The target is the antitoxin component of a toxin-antitoxin system, a ribbon-helix-helix domain protein from Actinomycetaceae; the sequence shown may be one domain of it.

Target sequence: MLTYNELTRGGTMDRDSLYDAARQALSREGHEDGGPGFRLDCVDAVTRWVVAVAVEKAAATTLLDADIQGASTVEDLVDLADVQTQAADRRAGA

Starting nanobody, numbered sequentially along the chain: DVQLQASGGGSVQAGGSLRLSCVASQNISRLANVGWYRQVPGSQRERVALIFGDLTSLAGSVEGRFTISRDNAKNSIYLQMNNLKPEDSAVYYCRAKTGREYWGQGTQVTVSS

Here is the predicted structure of the unmutated complex.
């Protein structure tokens, strides 16, 4: 199913949808307070991975493990997805 | 702790250019997530531009007009603002994150039509 994200990928990043994906993943992992300030460096590695995968899928991009390790909070992870998506868009537009 | 000092704001007519600078008190080469934000009175602070690692992102409203860069040797983050519009008028803040969040004091940009 093509989502709103694929239709807007060539334009402005929808960060609200990425935050929703992270919050839902954290809720499934038992964390109901998964807002932008949620510390990803304070949870176990499985939870961190589940959240990273959820954001990856919502952004329709691939995040490098080394960059994910630099994301201390949910906001950092969303920021990372934002820059990665724009880099991909620039390559496609060249 | 990292202290950030923003400068380069001022008044300019629409279509003009300004370059903002943000100097950090210590080596910023290990700061993965840095950026510029802006705020008008009565509104929430909004993201303008980010650098995460070697990649950059610009808000849609400024894409094509603004450029963000960093110079690790000078511990500095820059925002080049071209073709300025009245709606770009705001206080601009630099931010750096390394687990903790650090903000500069802000620099006023005023664009008159």
């Amino acid at each position: 199913m093509l989502t709103y994200n694929e239709l807007t990928r060539g334009g402005t990043m929808d960060r609200d949808s990425l935050y929703d994906a992270a919050r839902q993943a954290l809720s499934r992992e038992g964390h109901e307070d998964g807002g932008p300030g949620f510390r990803l460096d304070c949870v176990d590695a499985v939870t961190r991975w589940v959240v990273a995968v959820a954001v990856e899928k919502a952004a329709a991009t691939t995040l490098l493990d080394a960059d994910i390790q630099g994301a201390s909070t949910v906001e950092d992870l969303v920021d990372l997805a934002d820059v990665q998506t724009q880099a991909a868009d620039r390559r496609a537009g060249a | 702790d990292v202290q950030l000092q923003a400068s380069g704001g001022g008044s300019v007519q629409a279509g003009g250019s300004l370059r903002l600078s943000c100097v950090a008190s210590q080596n910023i080469s290990r700061l993965a997530n840095v950026g510029w934000y802006r705020q008008v009175p009565g509104s929430q602070r909004e993201r303008v531009a980010l650098i995460f690692g070697d990649l950059t992102s610009l808000a849609g409203s400024v894409e094509g007009r603004f450029t963000i860069s960093r110079d690790n040797a000078k511990n500095s983050i820059y925002l080049q603002m071209n073709n300025l519009k009245p709606e770009d008028s705001a206080v601009y803040y630099c931010r750096a994150k390394t687990g903790r969040e650090y903000w500069g004091q802000g620099t006023q940009v005023t664009v008159s039509s």

All structures and outcomes described here are computational predictions: the effect of each substitution is computed from the modelled interface, not measured by experiment.

What happens to the starting nanobody, the first incumbent, when T56→L in CDR2 is combined with R95→M in CDR3?

Result: T56→L with R95→M is expected to reduce affinity greatly, so the starting nanobody stays the incumbent. In it, T56 makes a backbone hydrogen bond to the target's R90, and R95 forms salt bridges with the target's E75 and D79. The mutant has no reliably modelled pose, so its new contacts cannot be read. A likely factor is that methionine carries no charge and cannot pair with those two acids, though the trial does not separate the two substitutions.

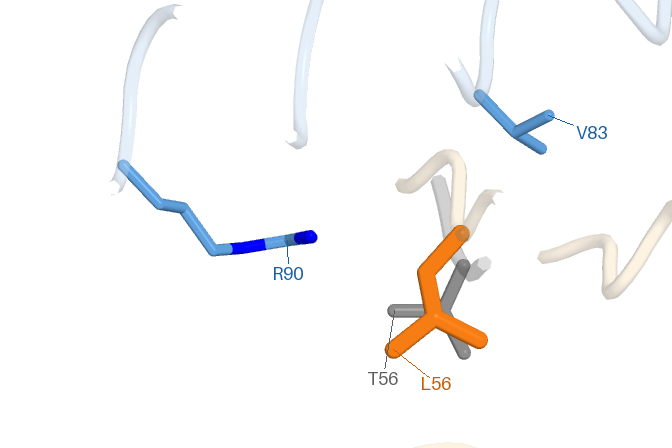
T56→L laid onto the incumbent's pose, near the target's V83 and R90, with the old side chain gray, the new one orange and the target's residues blue. These views use one predicted model apiece and draw its polar contacts as dashes; the description keeps to bonds found in a majority of the models.

What does the same incumbent do with S57→D in CDR2 together with K97→R in CDR3?

Result: A large loss of affinity is predicted for S57→D with K97→R, and neither is kept. S57 hydrogen-bonds to the target's D82 and Q86 and also touches V83. K97 hydrogen-bonds to the target's T73 and forms a salt bridge with D76. The model offers no dependable placement for the mutant. Aspartate at 57 would put a negative charge beside the target's D82, which probably repels it. Arginine at 97 keeps the positive charge, so its share of the loss is unclear.

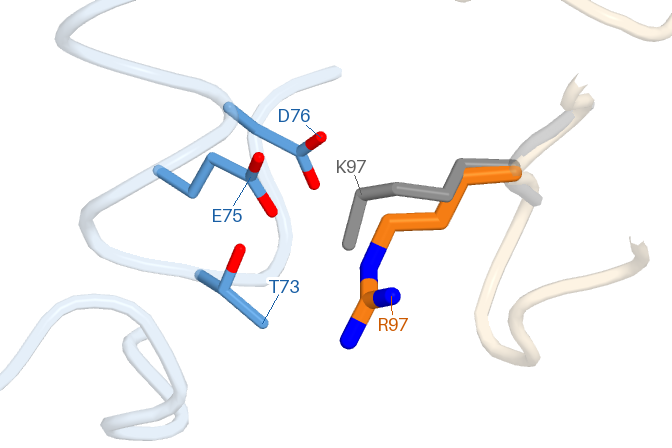
K97→R laid onto the incumbent's pose, near the target's T73, E75 and D76.

What do two changes within CDR2, F52→Y and L55→V, do to the incumbent?

Result: F52→Y with L55→V is expected to reduce affinity by a wide margin, and the incumbent is unchanged. F52 has the broadest contact in the interface, lying against the target's G70, A71, D76, D79, L80 and V83, while L55 rests on V83 and Q84. No trustworthy pose emerges for the mutant. Valine is smaller than leucine and may fill the space by V83 less well, but the pair leaves open which substitution matters more.

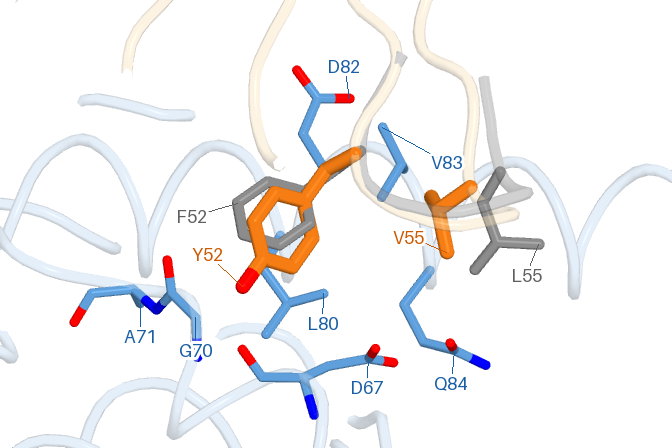
F52→Y and L55→V laid onto the incumbent's pose, near the target's D67, G70, A71, L80, D82, V83 and Q84.

How does the incumbent respond to N33→D in CDR1 with K97→R in CDR3?

Result: With N33→D and K97→R together, affinity is expected to fall sharply, and both are dropped. N33 hydrogen-bonds to the target's D76 and D79, and K97 reaches T73 and D76. The mutant's position on the target cannot be modelled with confidence. Asparagine is neutral, whereas aspartate would face two target acids with a charge of the same sign, a plausible source of repulsion.

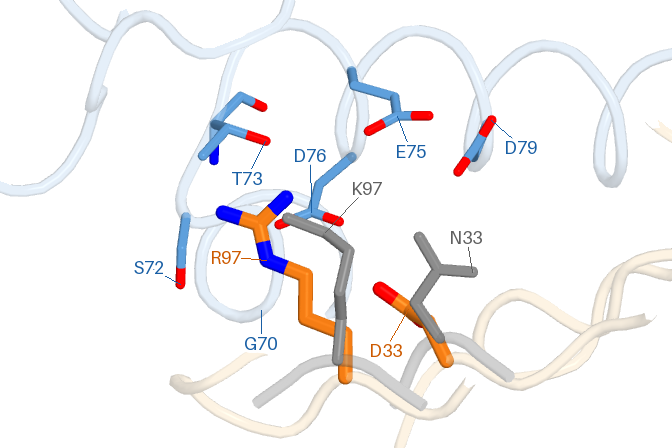
N33→D and K97→R laid onto the incumbent's pose, near the target's G70, S72, T73, E75, D76 and D79.

What if two neighbours in CDR2 change at once, S57→I and L58→A?

Result: The mutant with S57→I and L58→A is expected to lose much of its affinity, so the incumbent stands. S57 bonds to the target's D82 and Q86 and packs against both, as well as V83. L58 contributes a hydrogen bond to Q86 through its backbone, which a different side chain need not remove. The modelled pose is too uncertain to show what replaces these contacts. Isoleucine is nonpolar and cannot replace serine's side-chain hydrogen bonds, which may be part of the loss.

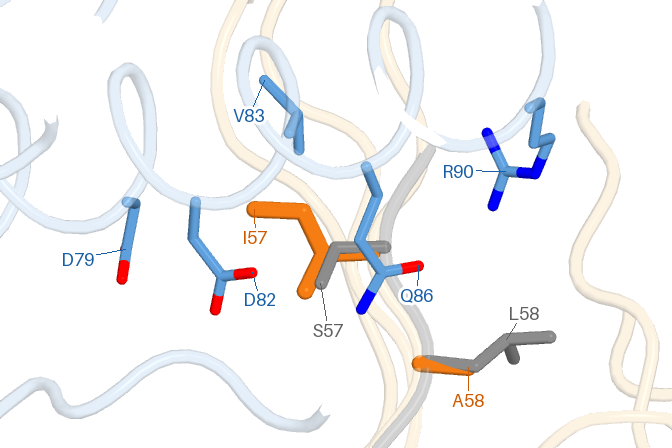
S57→I and L58→A laid onto the incumbent's pose, near the target's D79, D82, V83, Q86 and R90.

What do larger aromatic residues do in the incumbent, with N33→Y in CDR1 and S57→W in CDR2?

Result: N33→Y and S57→W are together expected to reduce affinity greatly, and neither is carried forward. The incumbent uses N33 to hydrogen-bond with the target's D76 and D79, and S57 to do the same with D82 and Q86. Confidence in the mutant's pose is too low to trace new contacts. Both replacements are much larger than the originals, so crowding is a plausible explanation.

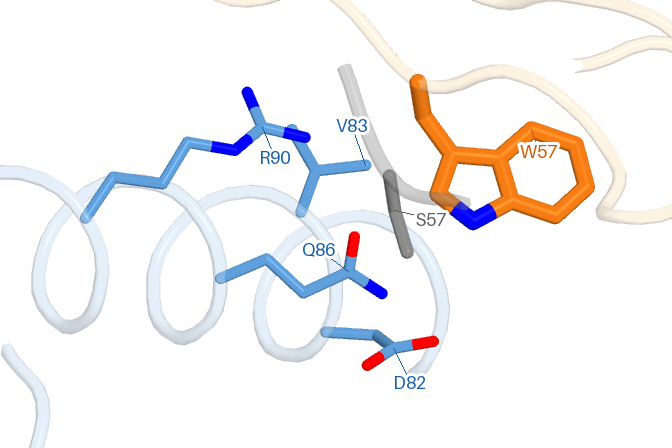
S57→W near the target's D82, V83, Q86 and R90.

And smaller residues, with N33→G in CDR1 and L55→S in CDR2?

Result: A steep drop in affinity is predicted for N33→G with L55→S, leaving the incumbent as it was. Again N33 supplies hydrogen bonds to the target's D76 and D79, while L55 covers V83 and Q84. The mutant lacks a dependable pose. Glycine has no side chain with which to replace asparagine's contacts, and serine is smaller and more polar than leucine, so either site may contribute to the loss.

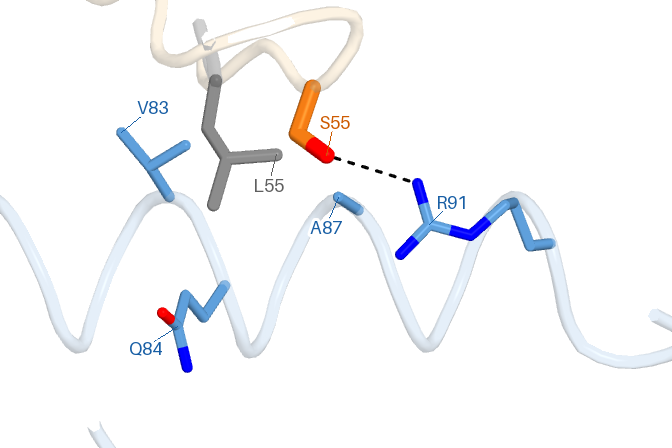
L55→S near the target's V83, Q84, A87 and R91.

What is the effect of A32→L in CDR1 with L58→Y in CDR2?

Result: A32→L with L58→Y is expected to enhance affinity, and this mutant becomes the new incumbent. A32 has only glancing contact with the target's G70, whereas L32 packs against it. Y58 keeps the backbone hydrogen bond to the target's Q86 that L58 makes. The larger nonpolar side chain at 32 may account for part of the gain, but the two substitutions are not tested apart.

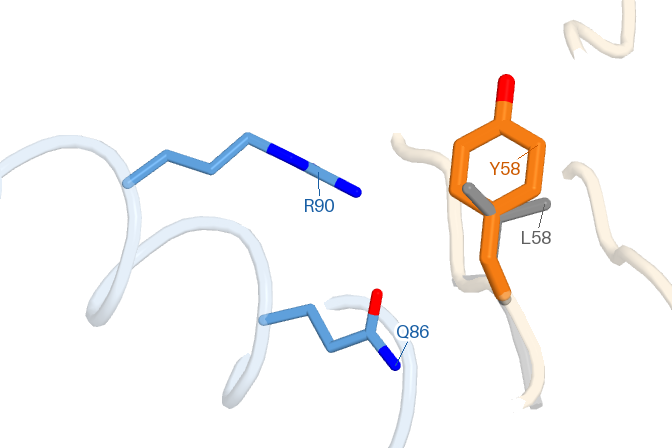
L58→Y near the target's Q86 and R90.

Starting from this incumbent, what do L32→S in CDR1 and L55→Y in CDR2 do?

Result: L32→S and L55→Y are expected to reduce affinity greatly, so L32 and L55 both remain. In the incumbent, L32 packs on the target's G70, and L55 now covers A87 as well as V83 and Q84. No reliable pose is found for the mutant. Serine is smaller and more polar than leucine and may replace its nonpolar contact poorly, while tyrosine may be too large at 55; their separate effects are unknown.

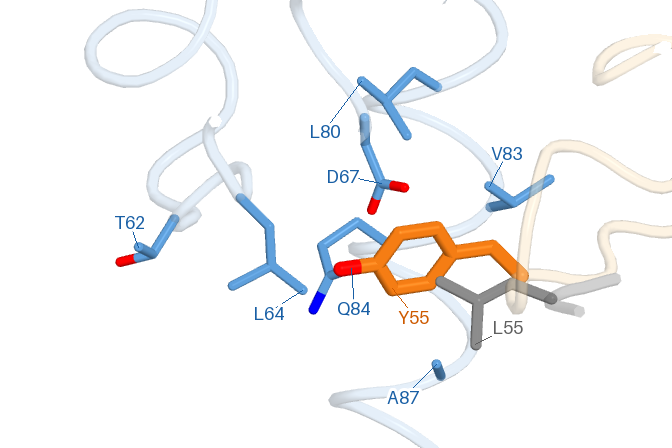
L55→Y laid onto the incumbent's pose, near the target's T62, L64, D67, L80, V83, Q84 and A87.

How does the incumbent fare with F52→Y and S57→A, both in CDR2?

Result: F52→Y with S57→A is expected to leave affinity about the same, and the incumbent is retained. Y52 packs on the same target residues as F52: D76, D79, L80 and V83. A57 gives up the hydrogen bonds to D82 and Q86 but still packs on D82, V83 and Q86. Elsewhere L50 gains contact with V83, while N33 loses its packing on D79 and R95 its salt bridge with D79. Both replacements are close in size to the originals, which may be why the surface holds together.

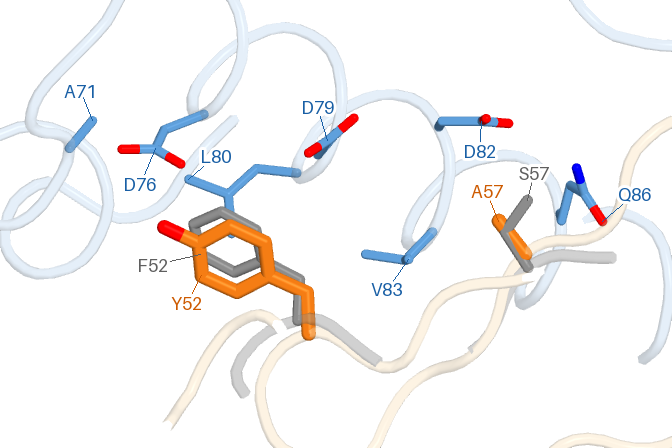
F52→Y and S57→A near the target's A71, D76, D79, L80, D82, V83 and Q86.

What do two aromatics in CDR2, L50→Y and L55→F, do to the incumbent?

Result: The predicted effect of L50→Y with L55→F is a large loss of affinity, and neither enters the incumbent. L50 packs on the target's D79, and L55 on V83, Q84 and A87. The mutant cannot be placed with confidence. Phenylalanine is nonpolar like leucine, so polarity does not explain the result at 55; the added bulk at one or both sites is a likelier cause.

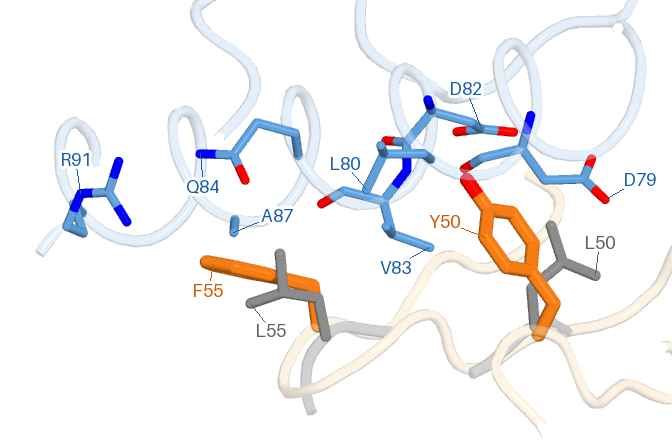
L50→Y and L55→F laid onto the incumbent's pose, near the target's D79, L80, D82, V83, Q84, A87 and R91.

What if CDR2 gains two positive charges, through S57→R and Y58→R?

Result: Affinity is expected to drop severely with S57→R and Y58→R, and the incumbent keeps S57 and Y58. S57 hydrogen-bonds to the target's D82 and Q86, and Y58 bonds to Q86 through its backbone. The mutant's pose is unreliable. Two long, positively charged neighbours may repel each other and the target's nearby R90, although D82 could in principle attract them.

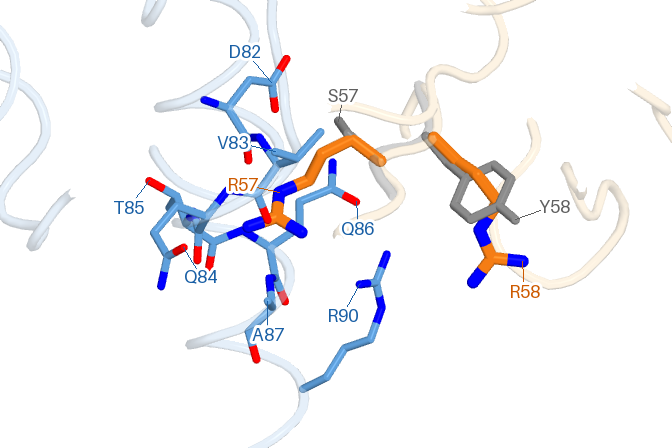
S57→R and Y58→R laid onto the incumbent's pose, near the target's D82, V83, Q84, T85, Q86, A87 and R90.

What follows from L31→F in CDR1 with T98→D in CDR3?

Result: L31→F with T98→D is expected to enhance affinity, and this mutant, which also carries L32 and Y58, is the new incumbent. Neither L31 nor F31 holds a lasting contact with the target, and both T98 and D98 come only marginally near the target's S72. The contacts therefore do not explain the gain, nor do they show which substitution provides it.

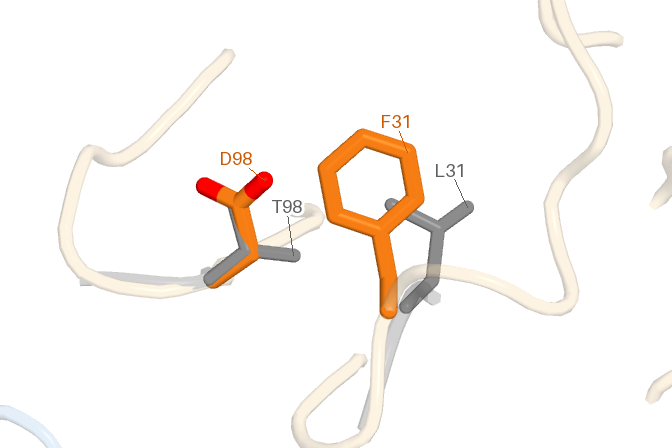
L31→F and T98→D, with no target residue close enough to be drawn.

How does the incumbent respond to R30→S in CDR1 and G99→R in CDR3?

Result: No real change in affinity is expected from R30→S with G99→R, and the incumbent stays in place. Position 30 has no stable target contact before or after. G99 lies loosely near the target's R39, S72, T73 and D76; R99 gains a salt bridge with the target's D41 but sits close to R39, which has the same charge. The salt bridge between R95 and D79 is also lost. Gains and losses in charge pairing may roughly cancel.

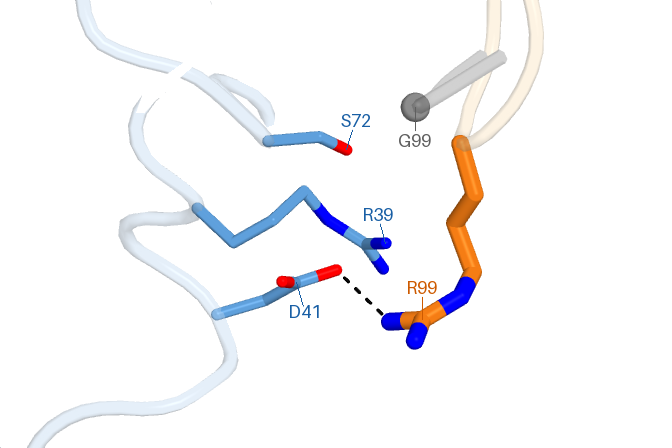
G99→R near the target's R39, D41 and S72.

What does the incumbent make of F52→Y in CDR2 with G99→R in CDR3?

Result: F52→Y and G99→R are expected to make little difference to affinity, so neither is adopted. Y52 keeps F52's packing on the target's D76, L80 and V83 and adds D79. R99 forms a salt bridge with the target's D41 and a backbone hydrogen bond to R39, whose like charge is close by. In exchange, L32 loses its packing on G70, S57 on Q86 and K97 on D76. The new contacts may offset the lost ones.

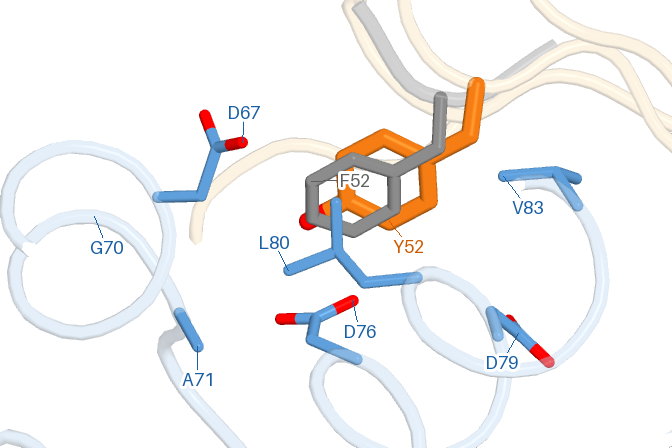
F52→Y near the target's D67, G70, A71, D76, D79, L80 and V83.

And what of S57→Q and Y58→D, side by side in the incumbent's CDR2?

Result: S57→Q with Y58→D is expected to reduce affinity greatly, and the incumbent holds. Q57 still packs on the target's V83 and Q86 but loses the hydrogen bonds to D82 and Q86. D58 keeps the backbone bond to Q86 and adds a salt bridge with R90. L50 gains V83 and F52 gains A71, yet F52 loses V83, L55 loses A87 and R47 loses its packing on R15. Glutamine's extra size may disturb this surface, but the contacts do not fully explain so large a fall.

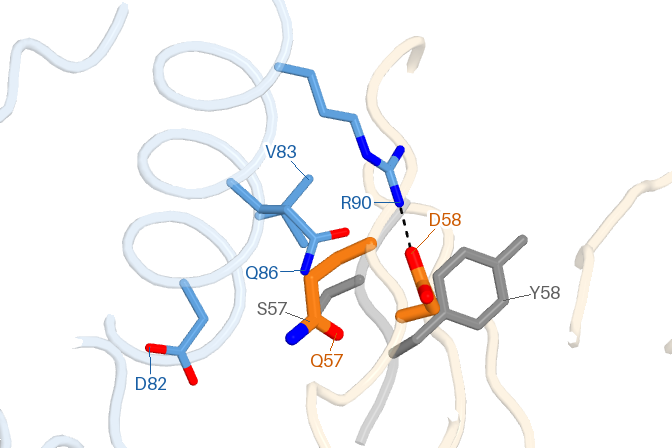
S57→Q and Y58→D near the target's D82, V83, Q86 and R90.

Which design is the overall best? It is the incumbent carrying A32→L, L58→Y, L31→F and T98→D, expected to have far greater affinity than the starting nanobody, with a confidently modelled interface.

Final sequence: DVQLQASGGGSVQAGGSLRLSCVASQNISRFLNVGWYRQVPGSQRERVALIFGDLTSYAGSVEGRFTISRDNAKNSIYLQMNNLKPEDSAVYYCRAKDGREYWGQGTQVTVSS

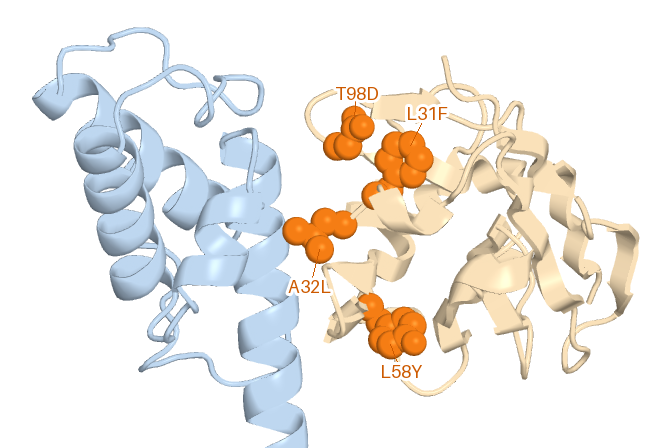
The whole final complex, with the target pale blue, the binder pale orange and the side chains that differ from the start shown as orange spheres.

What, then, does this target want from a binder? The predictions favor a nonpolar centre in CDR2 surrounded by polar and charged contacts. Position 52 wants an aromatic: phenylalanine and tyrosine look nearly interchangeable in the later designs, although tyrosine also appears in one pair that fares much worse. Position 55 favors leucine, since every mutant with valine, serine, tyrosine or phenylalanine there fares much worse, though always alongside another substitution. Leucine at 50 is also the safer choice, on the evidence of one paired trial.

At 57, a small side chain suits the space by the target's D82, V83 and Q86. Serine is kept and alanine appears tolerable, while larger or charged residues are best avoided. At 33, neutral asparagine seems to suit D76 and D79 better than aspartate, tyrosine or glycine, again judging from pairs. The target's acidic patch, E75, D76 and D79, favors positive charge at 95 and 97. Lysine is the safer choice at 97, though arginine is tried there only beside other risky substitutions.

Leucine at 32 and tyrosine at 58 are worth keeping together, as are phenylalanine at 31 and aspartate at 98, though the individual contributions remain unknown. Arginine at 99 adds a salt bridge without a predicted benefit. A new contact is not enough by itself: it has to leave the rest of the surface intact.